# Mutating a nanobody against a HicA family toxin

The surface this nanobody covers combines a helix, a short strand and nearby loops, with acidic side chains set among small nonpolar ones. It belongs to a type II toxin-antitoxin system HicA family toxin from Pleosporales, and the sequence may represent one domain of the protein.

Target: MKVNKRSYGTLRAMFPNTPEERRKEVDWDVFVAALGEAGFAARSGGGSMVSFKERAGTGTIIFHKPHPTPKIDPIMLQSMGKRMNKWFRWHRGVFAVVEKGDLD

Starting nanobody: EVQLVESGGGLVQPGGSLRLSCTTSTSVFSLLAVGWYRQAPGKQRELVASIYEGGFTFYADSMKGRFTISRDNARNTVFLEMNNLTTEDTAVYYCNALSFDDDDNLYKYWGQGTQVTVSS

Numbering runs sequentially along each chain and follows no antibody scheme. All structures and outcomes here are computed, and none comes from an experiment. Each mutant is built on the best design so far, the incumbent, and compared with it.

## Y52N+T57E

Can the binder's CDR2 take a small amide and an added acid? Its Tyr52 hydrogen-bonds to the target's Asp29 and packs against Asp29, Val32 and Ala33, while Thr57 only grazes the target's Ala42.

Result: Predicted affinity decreases sharply, and the model finds no reliable binding position. Asparagine probably cannot match the ring's reach and packing, though the glutamate may share the blame.

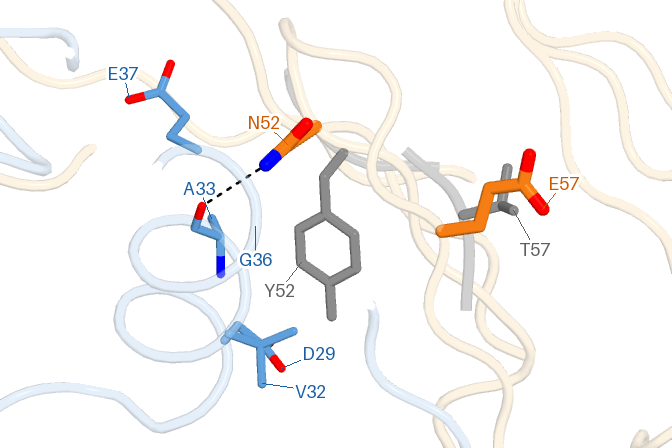
Y52N+T57E near the target's Asp29, Val32, Ala33 and Glu37, with old side chains gray, new ones orange and target residues blue. Each close-up shows one of several predicted models, with close polar atoms joined by dashes; some don't hold up in repeat predictions, and the text doesn't count them.

## G54R

What happens when arginine replaces the binder's Gly54, which lies in faint contact with the target's Glu37?

Result: Predicted affinity decreases. Arg54 packs against Glu37 and forms a salt bridge with it, so the contacts do not explain the loss. The starting design remains the incumbent.

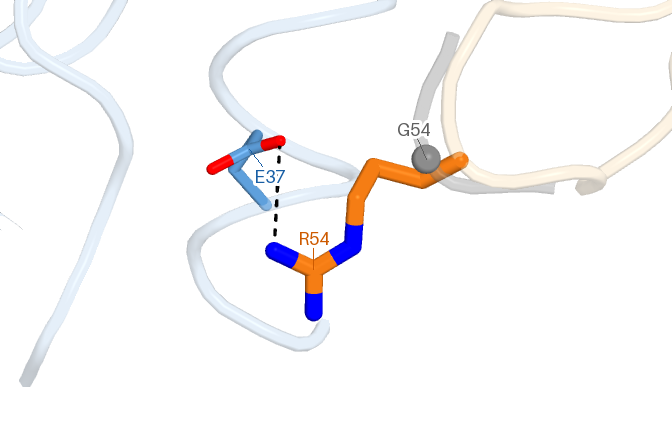
G54R beside the target's Glu37.

## D104M+L106I

How does CDR3 respond to losing an acid and reshaping a leucine? The binder's Asp104 brushes the target's Arg6, and Leu106 rests against the target's Asp27.

Result: A large decrease in predicted affinity follows, with no trustworthy model of the complex. Methionine gives up any attraction to Arg6, and isoleucine branches closer to the backbone than leucine. Either could be responsible.

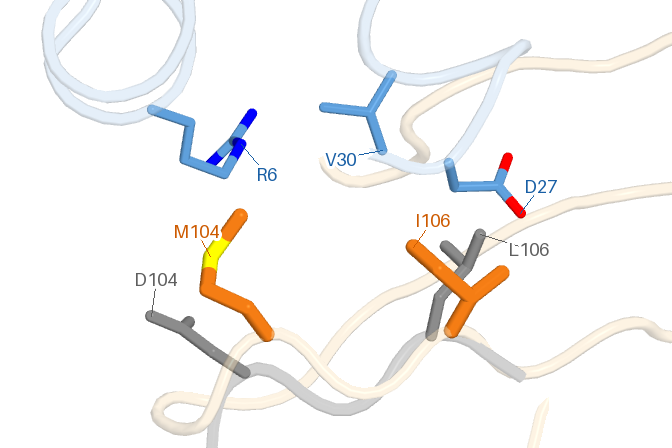
D104M+L106I with the target's Arg6, Asp27 and Val30.

## E53Q+F56I

Does CDR2 need this charge and this ring? The binder's Glu53 hydrogen-bonds to the target's Asn4, and Phe56 lies on the target helix at Ala33 and Gly36.

Result: This pair decreases predicted affinity. Gln53 only skims Asn4, and Ile56 keeps Gly36 but loses Ala33. A neutral amide is generally a weaker hydrogen-bond acceptor than a carboxylate, which may matter, but the two effects cannot be separated.

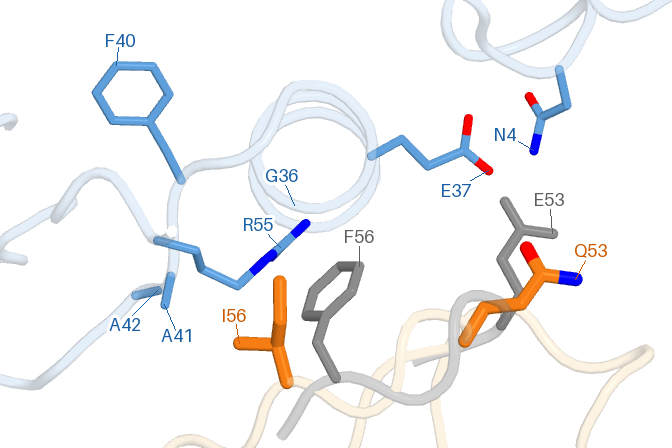
E53Q+F56I amid target residues including Asn4, Gly36 and Glu37.

## Y52K+F100W

What if lysine replaces the binder's Tyr52, which bonds to the target's Asp29, while tryptophan replaces Phe100, which packs against the target's Arg6 and Val30?

Result: Predicted affinity decreases steeply, and the binder's placement becomes uncertain. Lysine could in principle pair with Asp29, but like asparagine it lacks a flat face for Val32 and Ala33. The larger ring at 100 might also crowd the interface.

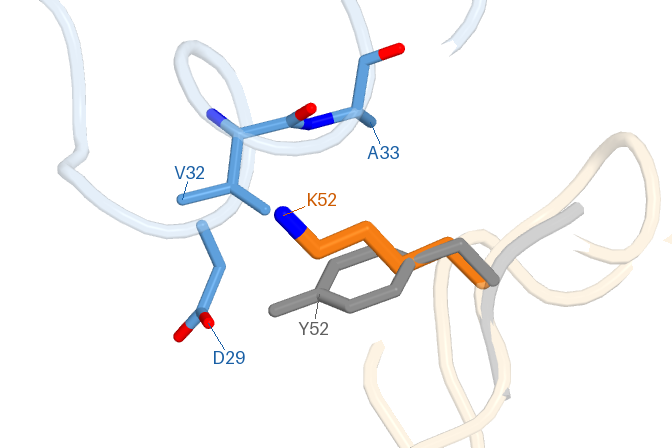
Y52K laid onto the earlier design's pose, with the target's Asp29, Val32 and Ala33.

## Y59D

Does it matter if the binder's Tyr59, in marginal contact with the target's Ser44, becomes aspartate?

Result: Predicted affinity is essentially unchanged, and the mutation is not kept. Asp59 makes the same marginal contact. Such different residues performing alike suggests that this side chain contributes little.

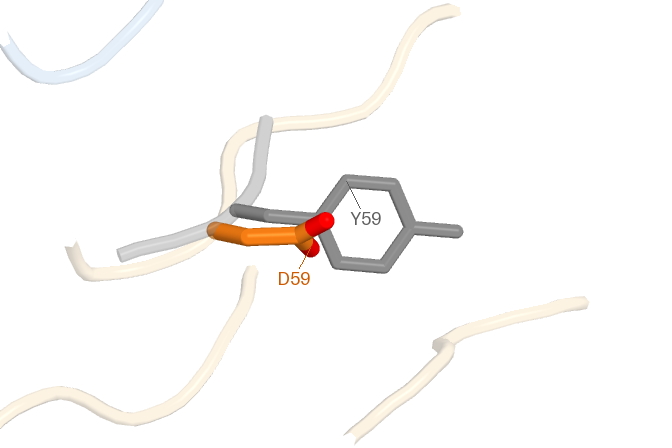
Y59D, with no target residue close enough to be drawn.

## L106R

The binder's Leu106 packs against the target's Asp27. How does a positive charge fare there?

Result: The mutant shows a large decrease in predicted affinity and cannot be docked with confidence. Despite the nearby acid, arginine is no substitute, perhaps because the site depends on leucine's compact nonpolar shape.

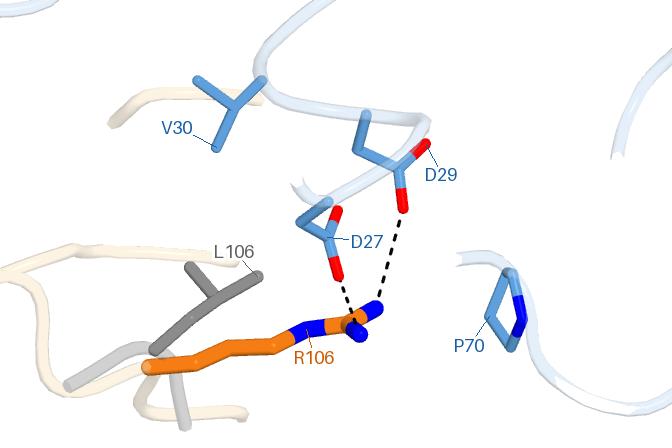
L106R with the target's Asp27, Asp29, Val30 and Pro70.

## L98Y+L106N

Can two CDR3 leucines give way to hydrogen-bonding residues? The binder's Leu98 sits against the target's Asp29, and Leu106 against Asp27.

Result: Predicted affinity decreases heavily, and no dependable binding geometry emerges. Tyrosine may be too bulky at 98, or asparagine too polar at 106. This mutant cannot distinguish the two.

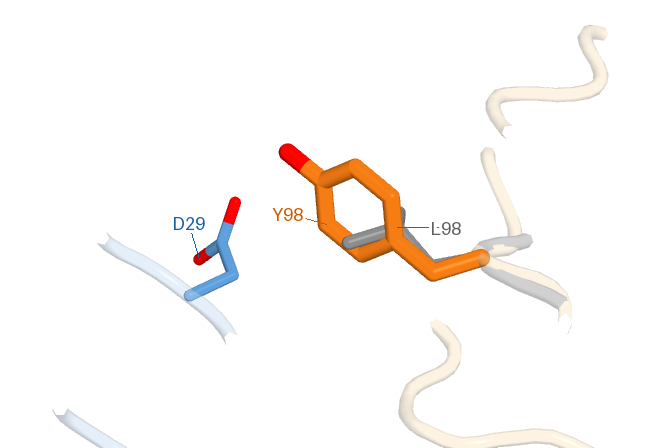
L98Y laid onto the earlier design's pose, beside the target's Asp29.

## F56S+F58L

What comes of removing two aromatic rings from CDR2? The binder's Phe56 covers the target's Ala33 and Gly36, and Phe58 lies along the target strand at Ala42, Arg43 and Ser44.

Result: Predicted affinity increases, and this mutant becomes the incumbent. Leu58 keeps the same strand partners, while Ser56 only brushes the target's Gly36 and Arg55. Smaller side chains may let the loop settle more comfortably, although neither mutation can be credited alone.

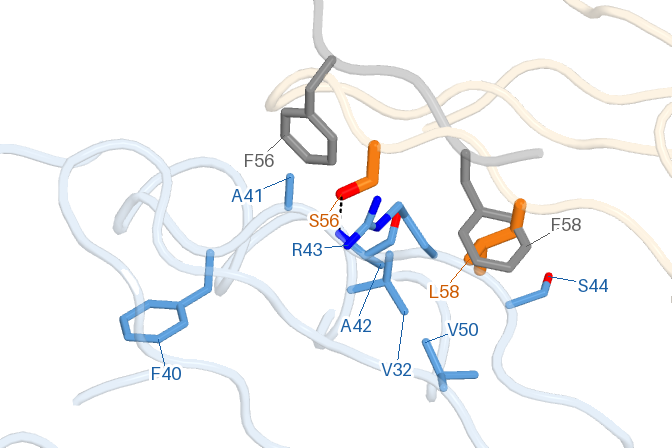
F56S+F58L with target residues including Val32, Ala42, Arg43, Ser44 and Val50.

## T57V+L106Y

The binder's Thr57 lightly meets the target's Ala42, and Leu106 packs against Asp27. What do valine and tyrosine do in their places?

Result: Together they decrease predicted affinity. Val57 keeps the light contact, while Tyr106 packs on the target's Val30 instead of Asp27. That shift is the likelier cause and fits a preference for leucine's shape, but it is not isolated.

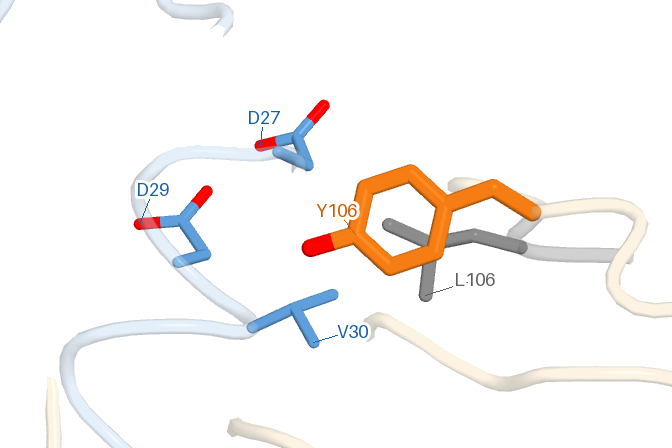
L106Y with the target's Asp27, Asp29 and Val30.

## G55W+Y59G

What if CDR2 trades a glycine for a ring, and a ring for a glycine? The binder's Gly55 has no lasting target contact, and Tyr59 just reaches the target's Ser44.

Result: The decrease in predicted affinity is large, and the complex is no longer modelled convincingly. The old contacts offer little explanation. Gly55 may allow a turn that tryptophan resists, or glycine at 59 may loosen the backbone.

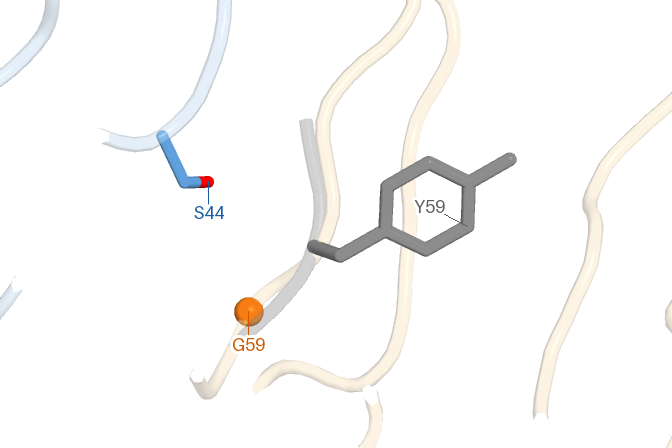
Y59G laid onto the earlier design's pose, near the target's Ser44.

## L98Y

How does tyrosine fare on its own in place of the binder's Leu98, which packs against the target's Asp29?

Result: Predicted affinity decreases sharply, leaving no credible bound arrangement. Here L98Y alone is enough, so the earlier L98Y+L106N result says little about asparagine. The space beside Asp29 probably cannot hold the ring.

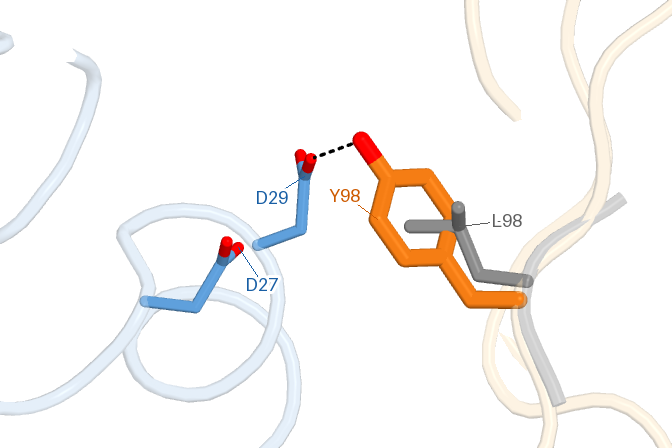
L98Y with the target's Asp27 and Asp29.

## G54R revisited

The binder's Gly54 still only grazes the target's Glu37. What does arginine do here with Ser56 and Leu58 in place?

Result: This time predicted affinity increases, and G54R joins the incumbent. Arg54 again packs against Glu37 and forms the salt bridge, and now it also packs against the target's Asn4. The bridge appears in both attempts, so it cannot explain the difference. The slimmer loop may let arginine sit more favorably.

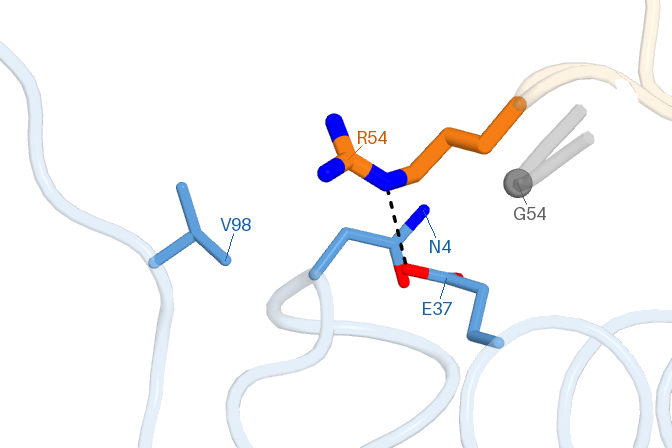
G54R with the old binder laid onto the new pose, near the target's Asn4, Glu37 and Val98.

## Y59D+K108Y

What follows when a CDR2 tyrosine is removed and a CDR3 tyrosine added? The backbone of the binder's Tyr59 now hydrogen-bonds to the target backbone at Ala42 and Ser44, while Lys108 has no persistent partner.

Result: The pair increases predicted affinity, and both mutations are carried forward. Asp59 preserves the backbone bonds, and Tyr108 adds a hydrogen bond to the target's Asp29. Since Y59D made little difference earlier, Tyr108 is the likelier contributor, but it is never tested alone.

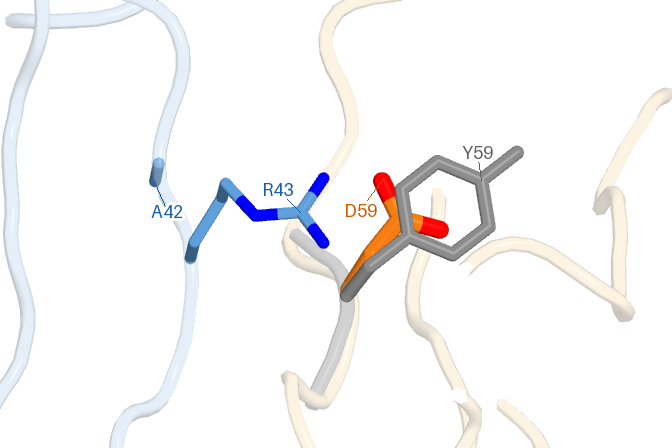
Y59D beside the target's Ala42 and Arg43.

## D103G

The binder's Asp103 makes no sustained contact with the target. Does removing its side chain matter?

Result: Predicted affinity holds about level, and the incumbent stays. Gly103 also stays clear of the target, suggesting that neither the charge nor the added flexibility matters much here.

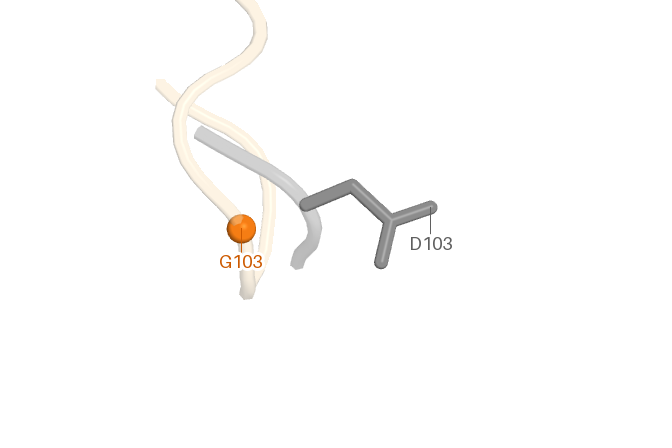
D103G, with no target residue near enough to show.

## S99Q+Y107K

Neither Ser99 nor Tyr107 in the binder's CDR3 touches the target consistently. What do glutamine and lysine change?

Result: There is no appreciable change in predicted affinity, so neither is kept. The new side chains find no regular partners either. Their neighbors do touch the target, so these two probably point away from it.

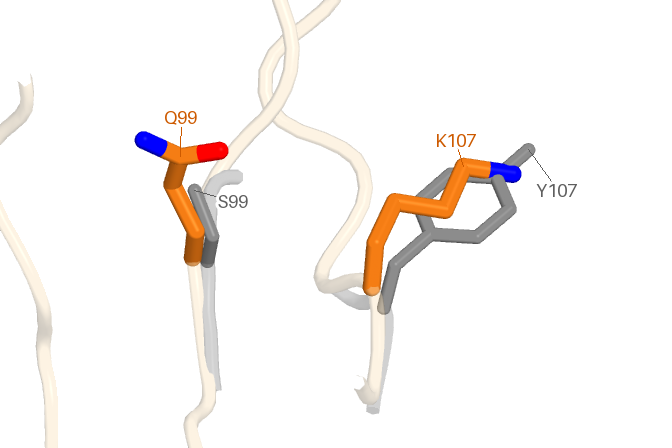
S99Q+Y107K, with no target residue within drawing range.

## The final design

The best design carries G54R+F56S+F58L+Y59D+K108Y. Its predicted affinity is far higher than that of the starting nanobody, and its interface is modelled with confidence.

Final nanobody: EVQLVESGGGLVQPGGSLRLSCTTSTSVFSLLAVGWYRQAPGKQRELVASIYERGSTLDADSMKGRFTISRDNARNTVFLEMNNLTTEDTAVYYCNALSFDDDDNLYYYWGQGTQVTVSS

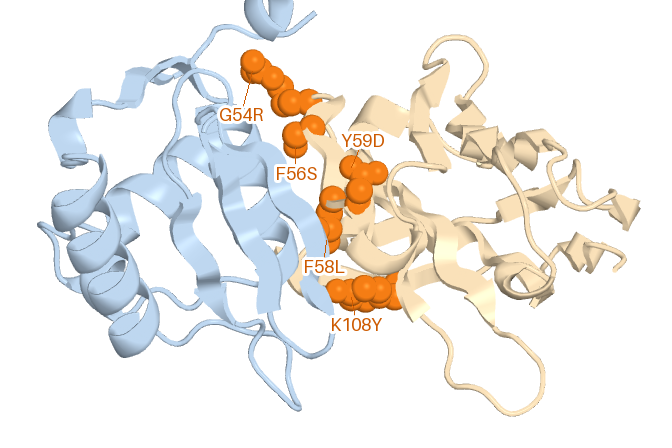
The whole final complex, with the target pale blue, the binder pale orange and side chains that differ from the start as orange spheres.

## What this target wants from a binder

The predictions favor an interface centered on the target's Asp29. The binder's Tyr52 and Tyr108 hydrogen-bond to it, while Leu32, Tyr52 and Leu98 pack around it. Nearby, they favor keeping the binder's Phe100 against Arg6 and Val30, and Leu106 against Asp27.

In CDR2, they favor serine at 56 together with leucine at 58, which covers the target strand. With that pair present, arginine at 54 suits the target's Glu37. The binder's Glu53 bonds to Asn4 and forms a salt bridge with Arg6, although it sits close to the like charge of Glu37. Binder positions 59 and 61 hold the strand through backbone hydrogen bonds, and 59 accepts tyrosine or aspartate. Positions 99, 103 and 107 tolerate the changes tried.

The predictions disfavor tyrosine at binder position 98 and arginine at 106. With less certainty, because the mutations came in pairs, they also disfavor other replacements of Leu106, the loss of Tyr52, and G55W+Y59G. Above all, they favor adding a charge only where the surrounding side chains suit it.